Designing a minibinder against L-rhamnose 1-epimerase

The target is L-rhamnose 1-epimerase: MQRVCFVLQLRPERMDEYLTAHEQVWPEMLEALSEAGWHNYSLFVRESDGLVVGYLETDDFASAQKRMAETDVNARWQANMAEFFVSDGSNPDQLMTPLFEYFHLA

The starting binder is a helical minibinder of 89 residues: GQQQQQLSPADQAKLKKLLAFMEEAMEIYAAAFKQNPTPNAAERYRRFIQRIKKRYKRDFKRPPPREFLQLVQKMENEYKAAVKQVEAQ

The site is an acidic patch, made of target M15, D16, E17, L19, T20 and E23 in helical structure and Q24 and E47 in loops. From the binder's second helix, F21 rests against target D16 and E17, I28 against T20, E23 and Q24, Y29 against T20 and E23, and A32 against E23. From its third helix, R44 forms a salt bridge with target E23, R47 with target E47, and R51 with target D16 and E47.

All structures and outcomes here come from computation, not from experiment. Every swap is in the binder, and each mutant is built from, and compared with, the best design so far.

R51L appears to impair predicted binding. The binder's arginine bridges two target carboxylates, D16 and E47, and with leucine there the binder has no reliable position on the target. Leucine is shorter and uncharged, so the loss of both salt bridges is the likely cause.

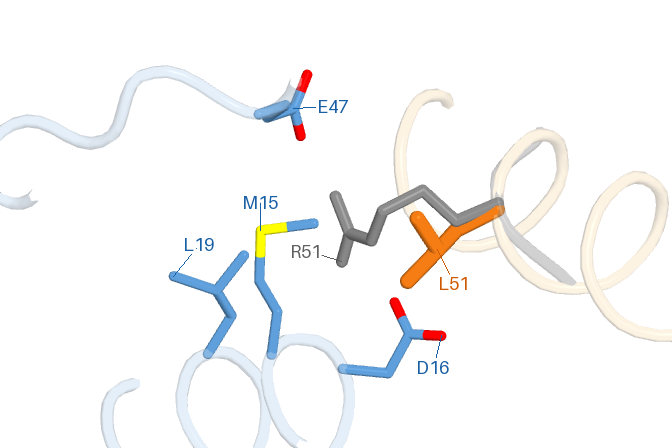
R51L laid onto the earlier pose, with the old side chain in gray, the new one in orange, and target M15, D16, L19 and E47 in blue. The close-ups each come from a single predicted structure, whose polar contacts are dashed; some don't hold up in repeat predictions, and the text doesn't count them.

With R44Y, binding is expected to decrease. Binder R44 both lies against target E23 and pairs with its charge. Tyrosine offers a broad surface for packing but no positive charge, and the mutant cannot be placed with confidence, which suggests that bulk alone does not satisfy this glutamate.

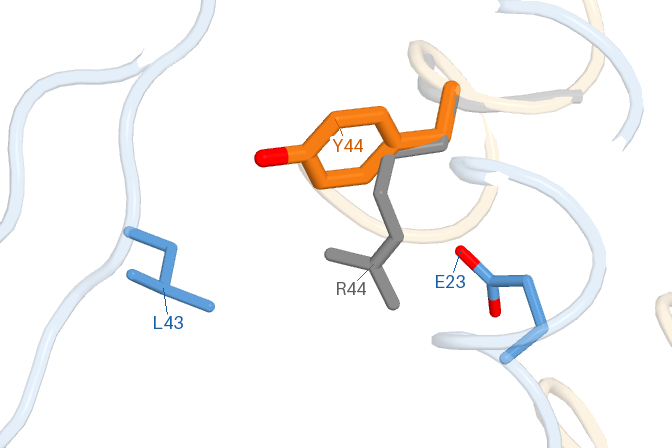
R44Y laid onto the earlier pose, near target E23 and L43.

The next swap is Q2H, and the predicted outcome is a decline. Binder Q2 sits in the first helix and makes no lasting contact with the target, yet the mutant's placement becomes uncertain. The contacts do not explain this result.

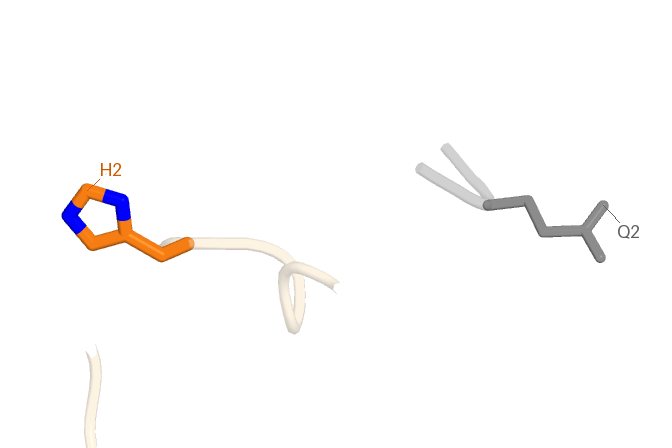
Q2H laid onto the earlier pose, with no target residue close enough to draw.

The modelled grip of A25V/A32E/R44E is looser than before. Binder A25 only grazes target T20, while A32 and R44 both lie against target E23. The mutant, which has no dependable bound arrangement, puts two glutamates where they would face that acidic residue. Charge repulsion is plausible, as is crowding by valine, but the effects cannot be separated.

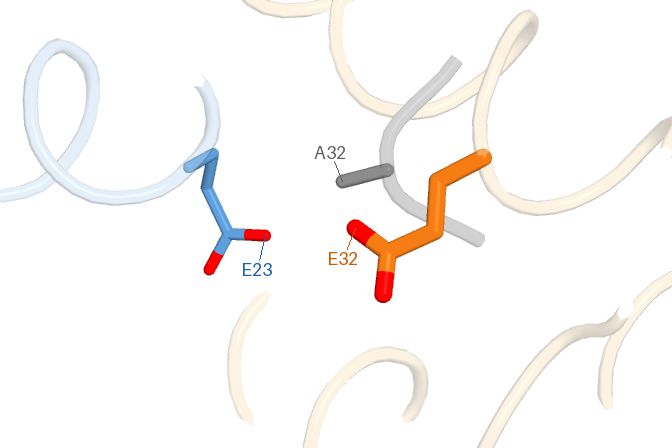
A32E laid onto the earlier pose, beside target E23.

For F21L/I28V/R47Q, predicted engagement of the target is reduced. Binder F21 and I28 cover parts of the stretch from target D16 to Q24, and both become smaller, while glutamine removes the charge that binder R47 offers target E47. No clear binding mode emerges. Thinner packing, the missing salt bridge or both may be responsible, and the starting design remains the best so far.

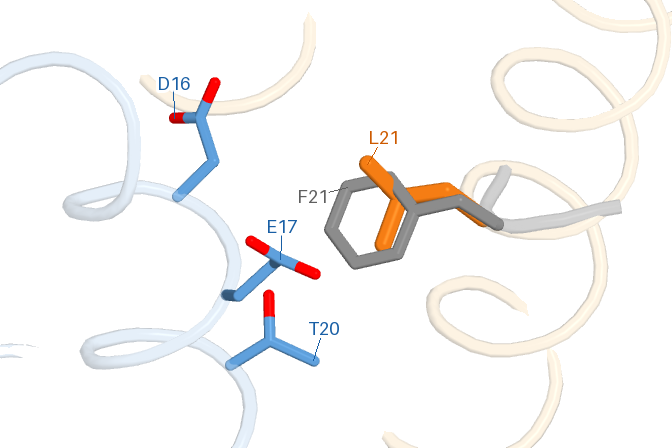
F21L laid onto the earlier pose, beside target D16, E17 and T20.

The prediction places A30G above the best design so far. Position 30 is in the binder's second helix, next to Y29, but neither alanine nor glycine keeps in contact with the target. Glycine usually makes a helix less stable and more flexible. It might let neighboring residues settle differently, though the contacts give no explanation for the gain. A30G is carried forward.

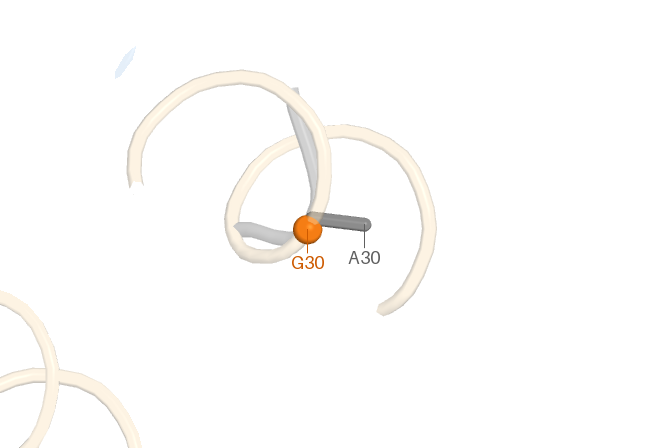
A30G, with no target residue near enough to show.

I28L appears to impair predicted binding severely. Binder I28 fits against target T20, E23 and Q24, whereas the leucine mutant finds no convincing fit. The two side chains have the same size and are both hydrophobic, but isoleucine branches nearer the backbone. The inference is that shape matters here, so that even a conservative swap can be costly.

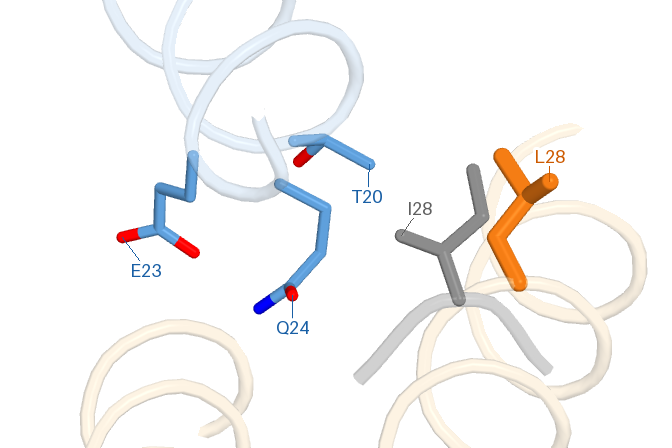
I28L beside target T20, E23 and Q24.

With R44G/R47K/R51S, binding is expected to fall sharply. The three binder arginines make both packing contacts and salt bridges across target E23, E47 and D16. Glycine and serine give up reach and charge, leaving only the lysine positive, and the mutant has no trustworthy placement. Lost charge pairing probably contributes, but this mutant cannot tell us whether R47K alone is tolerated.

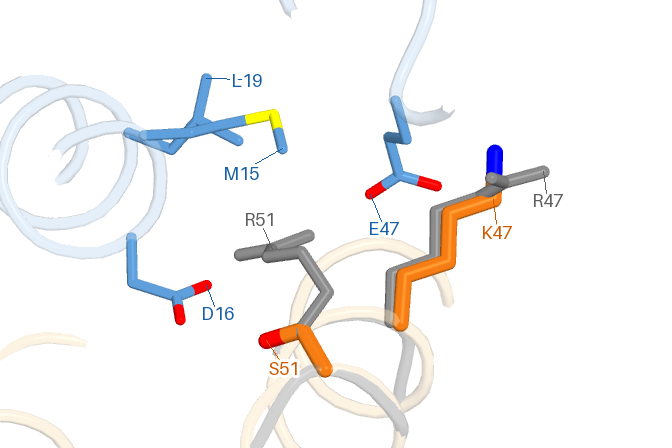
R51S and R47K laid onto the earlier pose, near target M15, D16, L19 and E47.

The binder next receives R51N, and the predicted outcome is a steep decline. Binder R51 leans on target D16 and pairs with both D16 and E47, while the mutant's position is unresolved. Asparagine can form hydrogen bonds, but it is short and neutral. Since leucine also loses here, the position seems to need length and positive charge, which neither replacement supplies.

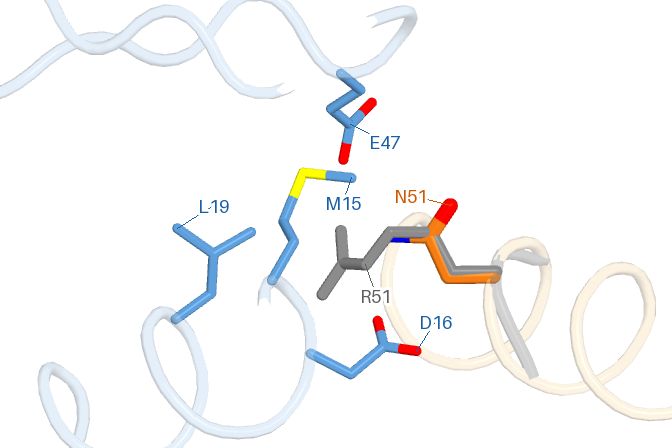
R51N laid onto the earlier pose, near target M15, D16, L19 and E47.

The modelled grip of R44H is far looser than before. In place of binder R44's packing and salt bridge with target E23, there is no reliably defined interface. Histidine is often grouped with the basic residues, but it is mostly uncharged at neutral pH and has less reach than arginine. As with tyrosine, a ring seems a poor substitute for a flexible cation.

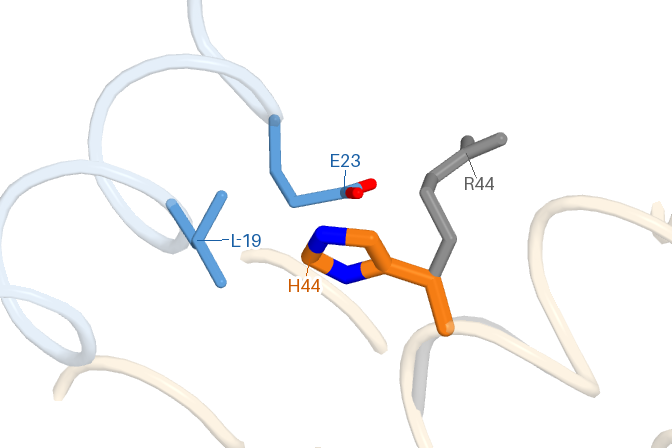
R44H laid onto the earlier pose, near target L19 and E23.

For R44K, predicted engagement of the target is improved. Lysine keeps both the packing and the salt bridge with target E23, which supports the idea that this position needs a long, positive side chain. Elsewhere, binder Y29 gains a hydrogen bond to target T20. That bond may contribute to the gain, perhaps through a small shift in how the helices sit. R44K is carried forward along with A30G.

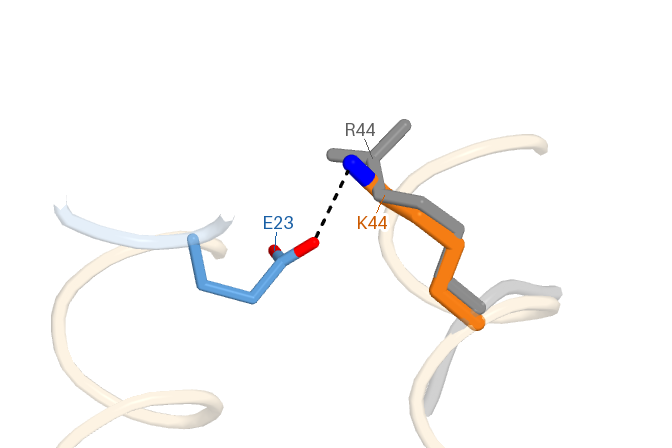
R44K beside target E23.

The prediction puts K74R about level with the best design so far. Position 74 lies in the binder's fourth helix, where neither residue holds a contact with the target, and the swap preserves the charge. Binder R51 picks up packing against target E47, but with no clear benefit, so the swap is not kept.

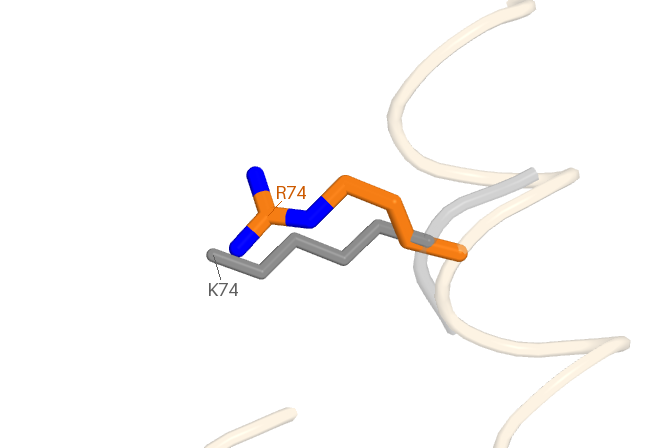
K74R, with no target residue close enough to draw.

Y29W/K44Y/R47K appears to weaken predicted binding greatly. Binder Y29 lies against target T20 and E23 and hydrogen bonds to T20, while binder K44 and R47 pair with target E23 and E47. Tryptophan is larger than tyrosine and lacks its hydroxyl, and tyrosine at 44 removes a charge. The mutant cannot be positioned reliably. The earlier R44Y result makes position 44 a suspect, although the other swaps may share the blame.

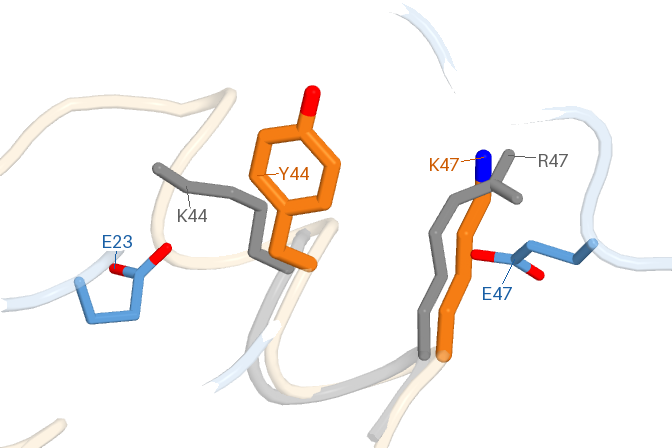
K44Y and R47K laid onto the earlier pose, near target E23 and E47.

With R55Q, binding is expected to drop steeply. In the best design so far, R55 on the binder's third helix forms salt bridges with target D16 and E17. Glutamine is polar but cannot balance the charge of these adjacent carboxylates, and the mutant has no well-defined complex. Like binder R51, this arginine probably matters because it serves two acidic residues at once.

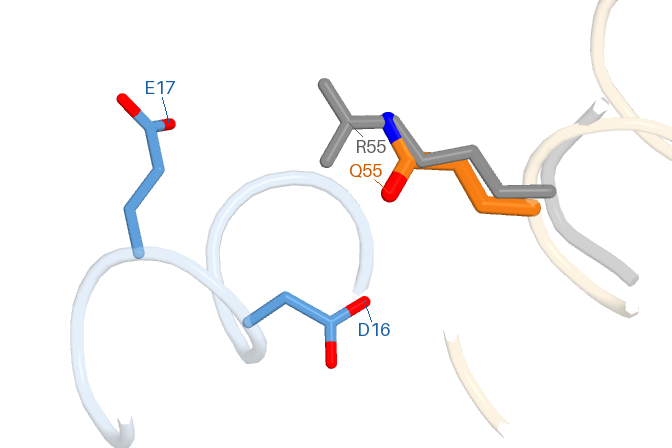
R55Q beside target D16 and E17.

The next mutant is Q4D/E24K/K44R, and the predicted outcome is an improvement. Arginine returns to binder position 44 with the same packing and salt bridge to target E23, and the hydrogen bond from binder Y29 to target T20 disappears. Binder positions 4 and 24 have no persistent target contact before or after, so direct contacts do not account for the gain.

This mutant differs from the earlier A30G design only by Q4D/E24K, which points to that pair without singling out either swap. One possibility is that replacing an acid with a base on the binder's second helix suits the negatively charged site from a distance. All three swaps are carried forward.

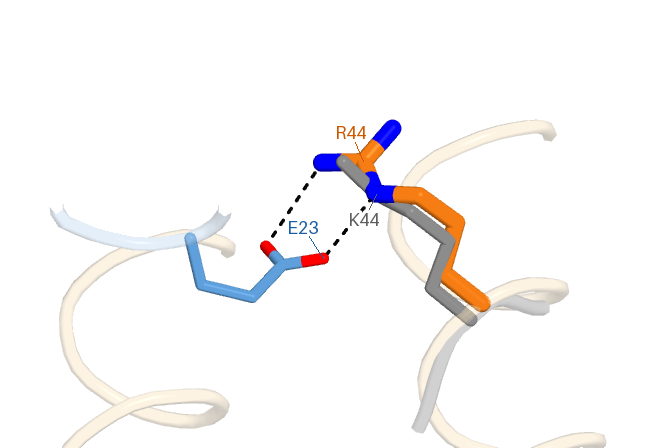
K44R beside target E23.

The prediction places Q6N/Q50E/Y56F roughly level with the best design so far. Binder position 6 is in the first helix, and positions 50 and 56 are in the third. None engages the target steadily in either form. Although the latter two adjoin binder R51 and R55, consecutive residues in a helix point in different directions, which may explain the tolerance. These swaps are not kept.

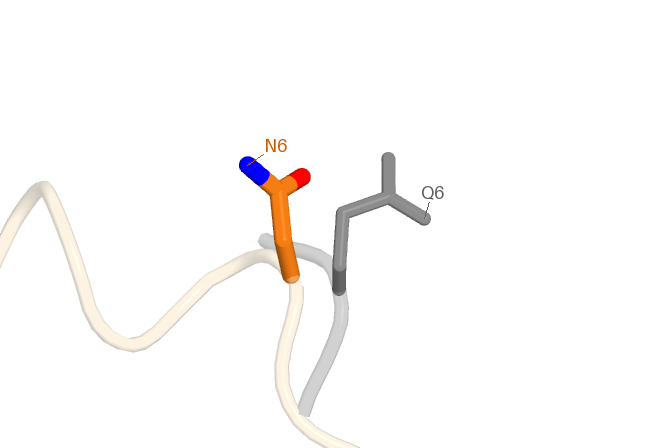
Q6N, with no target residue near enough to show.

The best design overall carries Q4D/E24K/A30G relative to the start: GQQDQQLSPADQAKLKKLLAFMEKAMEIYGAAFKQNPTPNAAERYRRFIQRIKKRYKRDFKRPPPREFLQLVQKMENEYKAAVKQVEAQ

It is predicted to bind far better than the starting design, and its interface is modelled with confidence. Position 44 ends as it began, with arginine, and none of the three changed residues is in steady contact with the target.

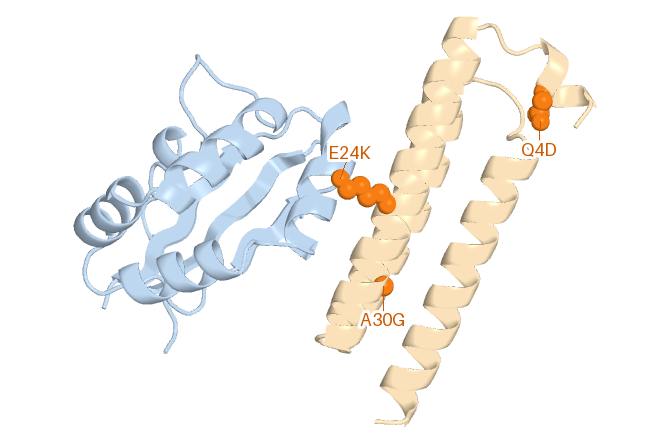
The whole final complex, with the target in pale blue, the binder in pale orange, and the side chains that differ from the start as orange spheres.

For this target, the predictions favor a binder with one helix for packing and another for pairing charges. On the second helix, binder F21 covers target D16, E17 and T20, while I28, Y29 and A32 gather around target E23, with I28 and Y29 also reaching T20. Isoleucine is strongly preferred to leucine at 28. Aromatic rings at 21 and 29 and a small residue at 32 are sensible to keep, though these positions are changed only in combination with others.

On the third helix, the predictions favor long, positive side chains: arginine or lysine at 44 for target E23, arginine at 51 for target D16 and E47, and arginine at 55 for target D16 and E17. Binder R47 also pairs with target E47, but its contribution is never isolated. Neutral replacements at 44, 51 and 55 are disfavored, as, probably, are acidic residues facing target E23. With those contacts preserved, positions outside the interface are worth exploring, since they can move predicted binding in either direction.